Designing a nanobody against a ClpS core domain protein

A helical glutamine sits at the heart of this site on the target, an adaptor protein ClpS core domain-containing protein. Every structure and binding outcome here is predicted by computation, not measured.

Target sequence: MTVKVANKVETSSTVFQPKKYNVVFHNDNKTTMEFVMQLLVYIYDYDASSAYNTMMEVHERGAKIVGSYTKEIAESKQSKSVQLAINNGYPDFKVTVEES

Starting nanobody: EVQLLESGGGEVQPGGSLRLSCAASGFTRPIIYMSWYRQAPGKQREWVSTINIFGRSAYAESVKGRFTISRDNAKNTLYLQMSSLRAEDTAVYYCAALDFGERFTLEAPAEDFQYWGQGTLVTVKP

That glutamine, target Q38, initially meets the nanobody's I32 and Y33 in CDR1 and F54 in CDR2, along with F104 in CDR3. Numbering runs sequentially along each chain, and residues belong to the nanobody unless marked as the target's. Each step modifies the current lead, the best design so far.

1. Q: In CDR2, N52 hydrogen-bonds to target E34 and R56 forms a salt bridge with it, while A108 in CDR3 has no stable contact. What does N52S/R56S/A108L do?

A: Predicted binding is improved, and this becomes the current lead. Both serines hydrogen-bond to target E34, suggesting that small hydroxyl groups suffice, and L108 stays out of the interface. E102 gains a salt bridge to target K80 and F104 reaches target L39, though R29 stops packing against target Y42.

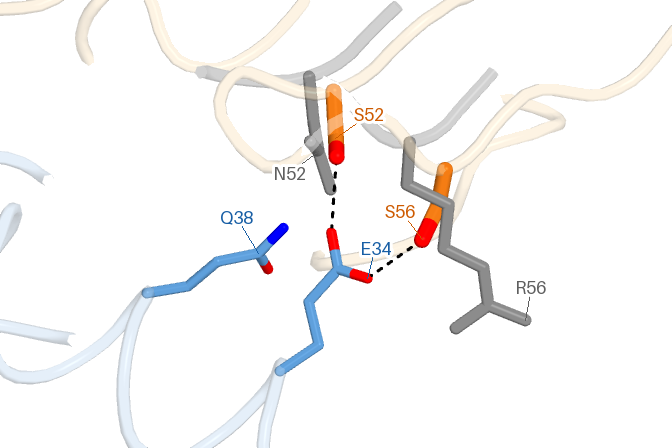
N52S/R56S beside target E34 and Q38, with old side chains gray, new ones orange and target residues blue. Only one of the repeated predictions is pictured each time, with dashes for its possible hydrogen bonds; some don't hold up in repeat predictions, and the text doesn't count them.

2. Q: F54 lies against target E34, M37, Q38, V41, A48 and A51. In CDR3, G101 grazes target Y42 and R103 grazes target N88. How does F54M/G101D/R103K fare?

A: It comes out far behind in the prediction, with no reliable binding arrangement. Flexible methionine may cover this patch less well than a flat ring.

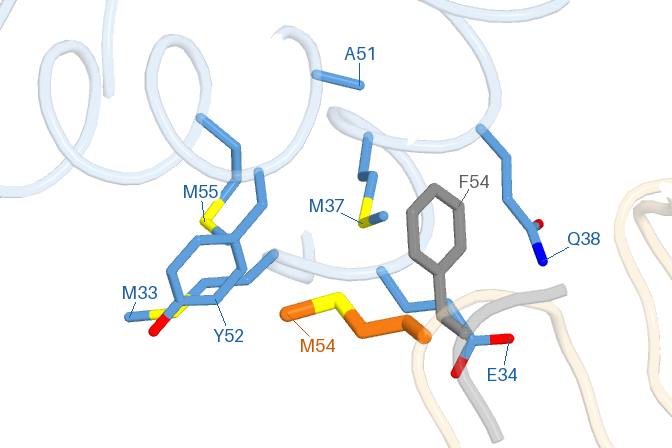
F54M near target M37, Q38 and A51.

3. Q: R29 in CDR1 hydrogen-bonds to the backbone of target Y42, and S52 to target E34. What follows from R29G/S52M?

A: Predicted binding is sharply reduced, and the nanobody's placement is uncertain. Neither replacement has a side-chain hydrogen-bond donor, which may explain the loss.

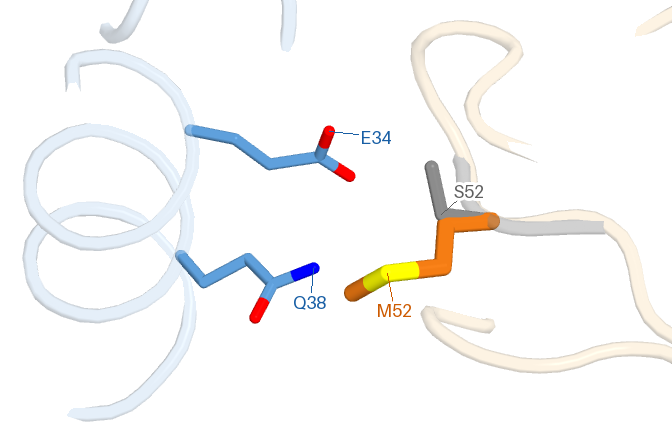
S52M overlaid on the earlier pose, near target E34 and Q38.

4. Q: F54 covers the patch around target M37 and V41, and F100 in CDR3 rests on target Y42. What about F54K/F100M?

A: This is a much poorer predicted binder, without a dependable model of the complex. Lysine's charge probably suits that largely nonpolar patch badly.

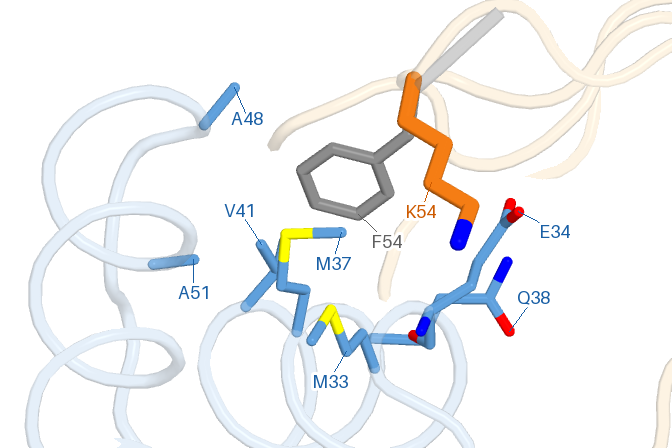
F54K overlaid on the earlier pose, near target M37, V41 and A48.

5. Q: E102 pairs with target K80 and contacts target L84 and N88. F104 nestles among target F35, Q38, L39, Y42 and N88. What is the effect of E102L/F104L?

A: The predicted effect is strongly negative, and no convincing pose emerges. Leucine supplies neither the charge nor the ring, and either loss could matter.

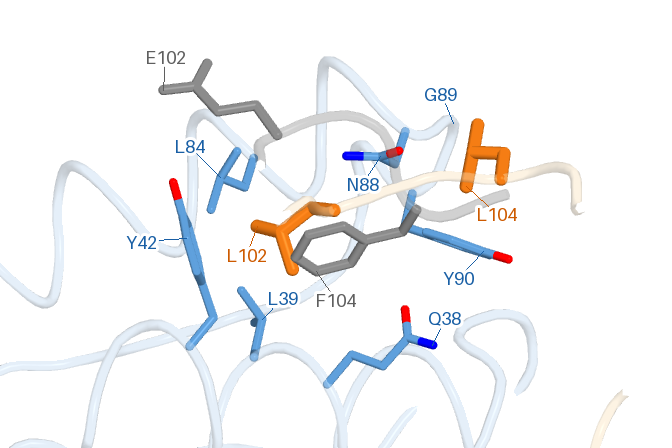
E102L/F104L overlaid on the earlier pose, near target L39, L84 and N88.

6. Q: F100 touches target Y42, E102 pairs with target K80, and F104 meets target F35 and L39. Where does F100L/E102S/F104V land?

A: It falls far behind in the prediction and cannot be placed reliably. The smaller side chains plausibly sacrifice both packing and the salt bridge.

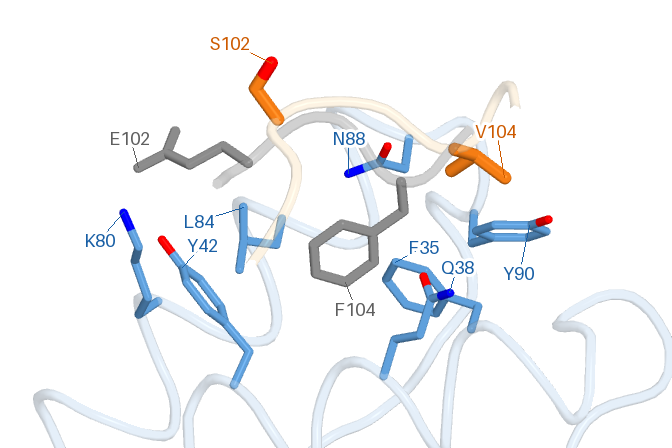
E102S/F104V overlaid on the earlier pose, near target F35, K80 and N88.

7. Q: S52 hydrogen-bonds to target E34, and F100 leans on target Y42. How does S52D/F100L compare?

A: It is expected to reduce affinity greatly. L100 still meets target Y42, but D52 only brushes target Q38. F54 and S56 lose target E34, and I32 loses target Q38. Repulsion between the new aspartate and the target's glutamate is a likely cause.

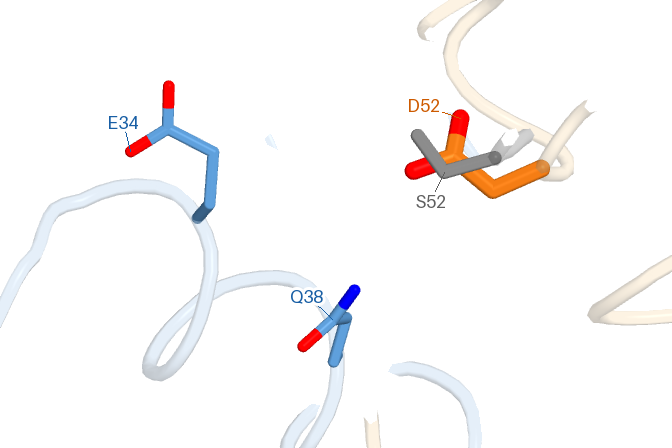
S52D beside target E34 and Q38.

8. Q: I53 in CDR2 touches target A48, while D99 in CDR3 makes no lasting contact. What does I53L/D99E do?

A: It comes out ahead in the prediction and becomes the current lead. L53 keeps target A48 and adds target V41, while E99 remains unengaged. Leucine's different branching may fit this nonpolar surface better, although the substitutions are not tested separately.

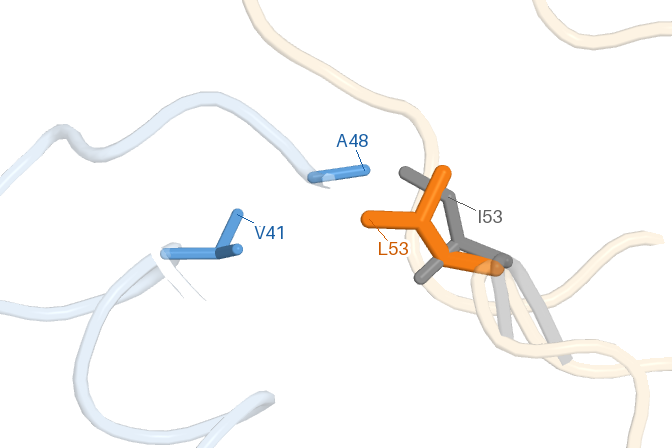
I53L beside target V41 and A48.

9. Q: F100 rests on target Y42, and Q114, also in CDR3, has no consistent target partner. What follows from F100I/Q114K?

A: This is a better predicted binder, and both substitutions carry forward. I100 contacts target Q38, V41 and Y42, while K114 remains unengaged. The backbones of G101 and R103 now hydrogen-bond to target Q38, and E102 bonds to target Y42. In exchange, F54 loses target A51, F104 loses target Y42, and E102 loses its backbone bond to target N88. The smaller isoleucine may let the loop settle against the helix.

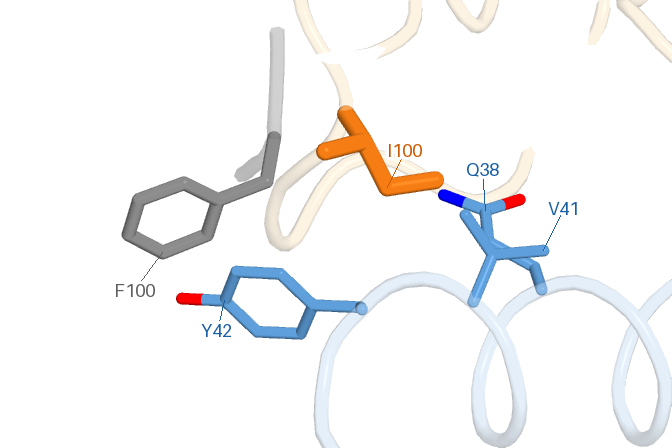
F100I beside target Q38, V41 and Y42.

10. Q: I32 presses against target Q38, Y33 hydrogen-bonds to it, and F104 sits among target F35, Q38, L39, L84 and N88. How does I32Y/Y33N/F104Y fare?

A: Predicted binding is greatly reduced. Y32 hydrogen-bonds to target E34 and Q38, but N33 disengages and Y104 misses target L39. The new bonds apparently cannot offset these losses.

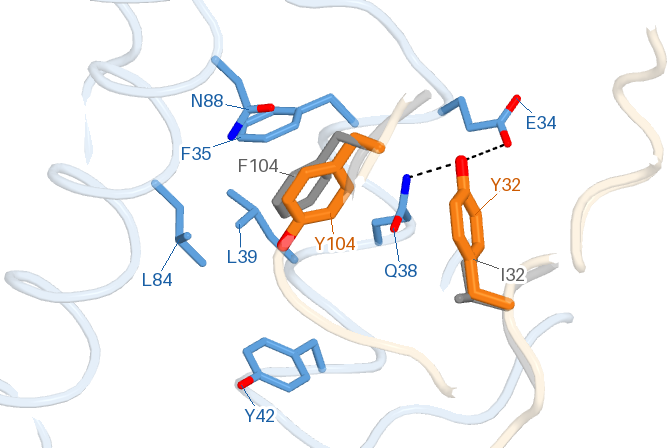
I32Y/F104Y near target E34, F35, Q38 and L39.

11. Q: I100 spans target Q38, V41 and Y42, and F104's neighbours include target L39 and L84. What about I100F/F104L?

A: The predicted effect is strongly negative. F100 reaches only target Y42, and L104 loses target L39 and L84, though its backbone bonds to target N88. G101's bond to target Q38 and E102's packing also go, suggesting a looser fit for CDR3.

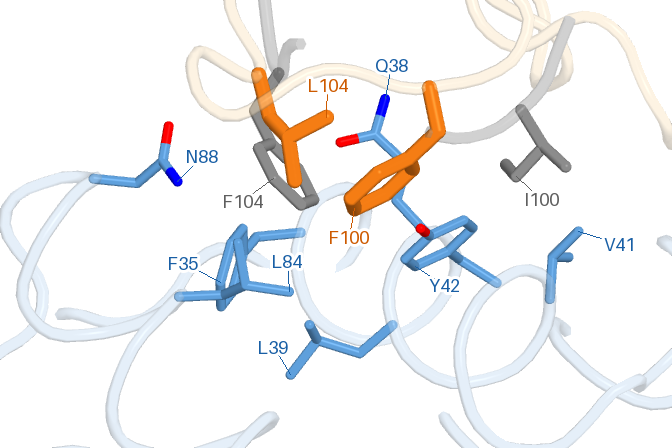
I100F/F104L near target Q38, L39, Y42 and L84.

12. Q: R29 now only skims target Y42, while F104 occupies the pocket lined by target F35, L39 and L84. What does R29N/F104H do?

A: It is a far poorer predicted binder, with no trustworthy pose. Histidine keeps a ring but may be too small and polar for these neighbours.

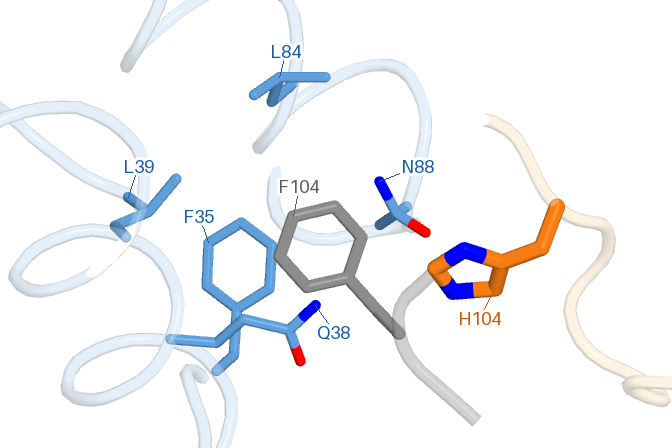
F104H overlaid on the earlier pose, near target F35, L39 and L84.

13. Q: Starting from those same contacts, how does R29S/F104L compare?

A: Predicted binding is steeply reduced, and the interface is unresolved. Every variant carrying L104 has fared poorly, hinting that hydrophobicity alone is insufficient.

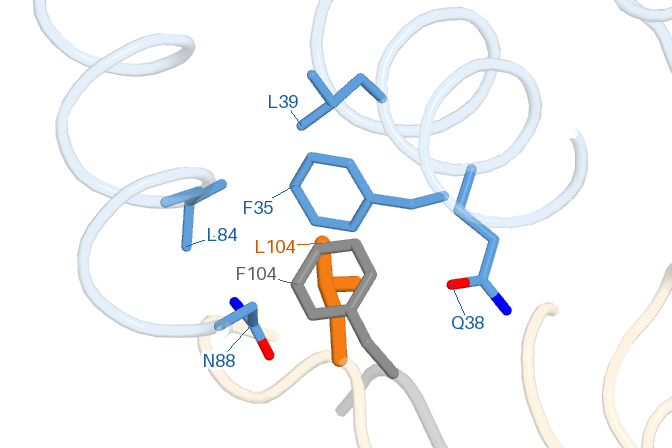
F104L among target F35, L39 and L84.

14. Q: With I100 against target Q38, V41 and Y42, and F104 in its pocket, where does I100F/F104T land?

A: It comes out far behind in the prediction, with no clear docking. Small, polar threonine probably leaves the pocket underfilled, and F100 may displace the loop.

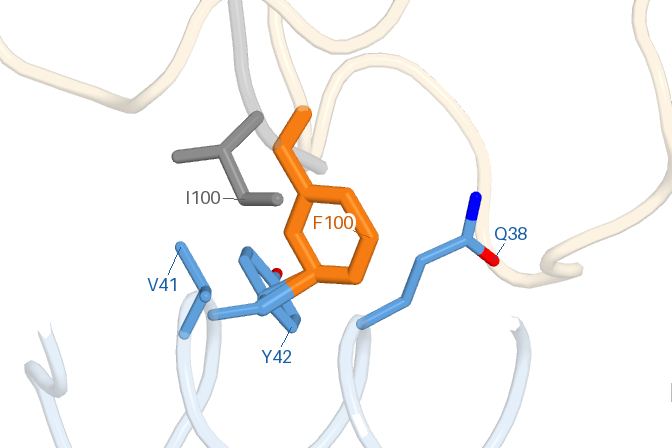
I100F beside target Q38, V41 and Y42.

15. Q: I32 contacts target Q38, and F54 spans target E34, M37, Q38, V41 and A48. What is the effect of I32T/F54I?

A: It is expected to reduce affinity substantially. T32 merely grazes the target, and I54 retains only target E34 and M37. Despite some new contacts elsewhere, L53 and I100 both lose target V41, so the smaller side chains may unsettle neighbouring packing.

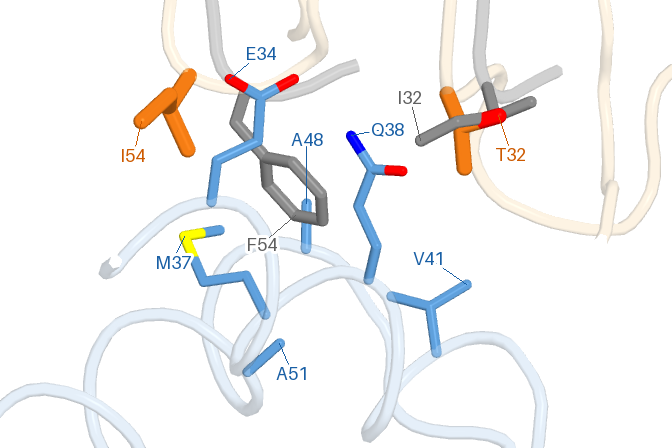
I32T/F54I near target E34, M37, Q38 and V41.

16. Q: R29 skims target Y42, F54 covers the patch around target M37, and S56 hydrogen-bonds to target E34. How does R29E/F54T/S56N fare?

A: The result is a much poorer predicted binder whose position is uncertain. Threonine probably cannot replace the ring's broad surface, though the other substitutions may contribute.

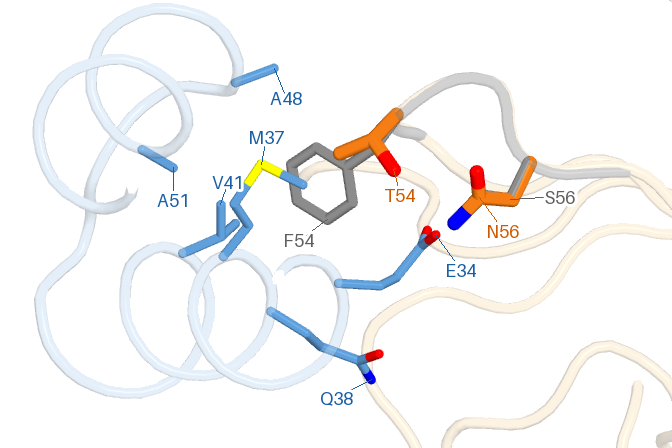
F54T/S56N overlaid on the earlier pose, near target E34, M37 and V41.

17. Q: S52 bonds to target E34, G101's backbone bonds to target Q38, and F104 fills its pocket. What follows from S52G/G101D/F104V?

A: The predicted effect is heavily negative, leaving no reliable contacts to inspect. Glycine removes a hydroxyl, aspartate may crowd the loop, and valine is probably too short.

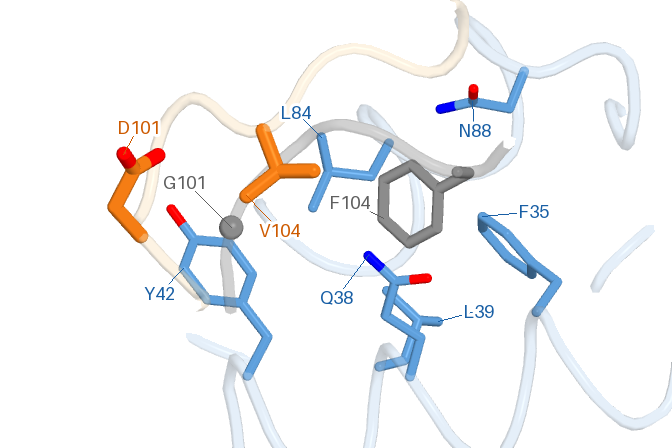
G101D/F104V overlaid on the earlier pose, near target F35, Q38 and Y42.

18. Q: F54 and I100 both contact target Q38 and V41, and R103's backbone bonds to target Q38. What does F54G/I100H/R103L do?

A: Predicted binding is greatly reduced, and no credible complex forms in the model. Removing the ring and making position 100 more polar plausibly weakens the nonpolar packing.

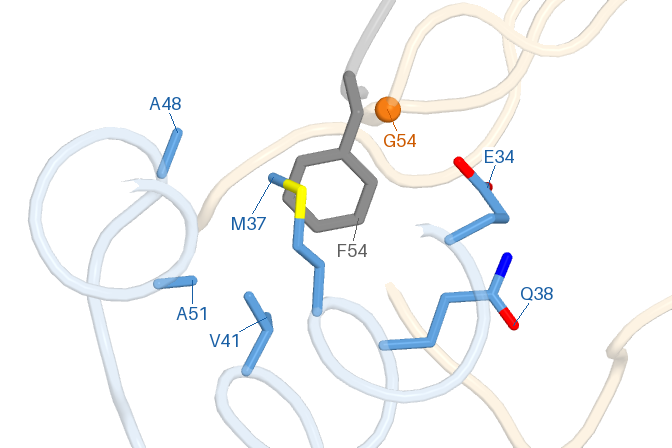
F54G near target M37, Q38, V41 and A48.

The best design is the one from step 9, carrying N52S/I53L/R56S/D99E/F100I/A108L/Q114K. It is a far better predicted binder than the start, with a confidently modelled interface.

Final nanobody: EVQLLESGGGEVQPGGSLRLSCAASGFTRPIIYMSWYRQAPGKQREWVSTISLFGSSAYAESVKGRFTISRDNAKNTLYLQMSSLRAEDTAVYYCAALEIGERFTLELPAEDFKYWGQGTLVTVKP

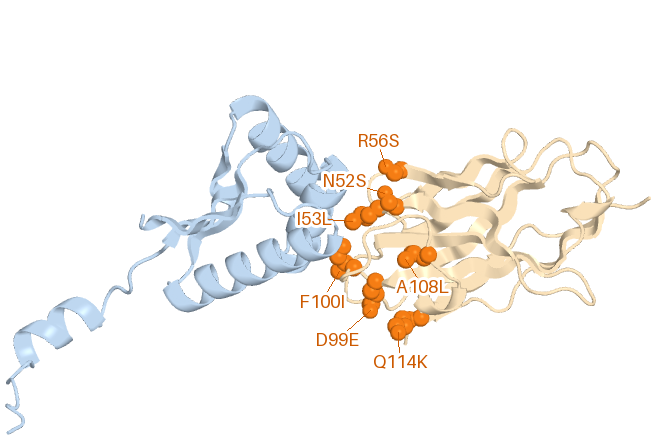
The final complex, with the target pale blue, the nanobody pale orange and side chains that differ from the start as orange spheres.

The predictions favor phenylalanine at position 54, over target M37, V41 and A48, and at position 104, among target F35, L39 and L84. Every variant replacing either ring falls far behind, although each also carries other substitutions. Aliphatic L53 and I100 complete the packing around target V41.

The favored polar contacts come from small hydrogen-bond donors at 52 and 56 facing target E34, and a glutamate at 102 facing target K80. Target Q38 is best served by packing from I32 and hydrogen bonds from Y33 and the backbones of G101 and R103. The predictions argue against an acid at 52 or 101, and against smaller or more polar replacements for either phenylalanine.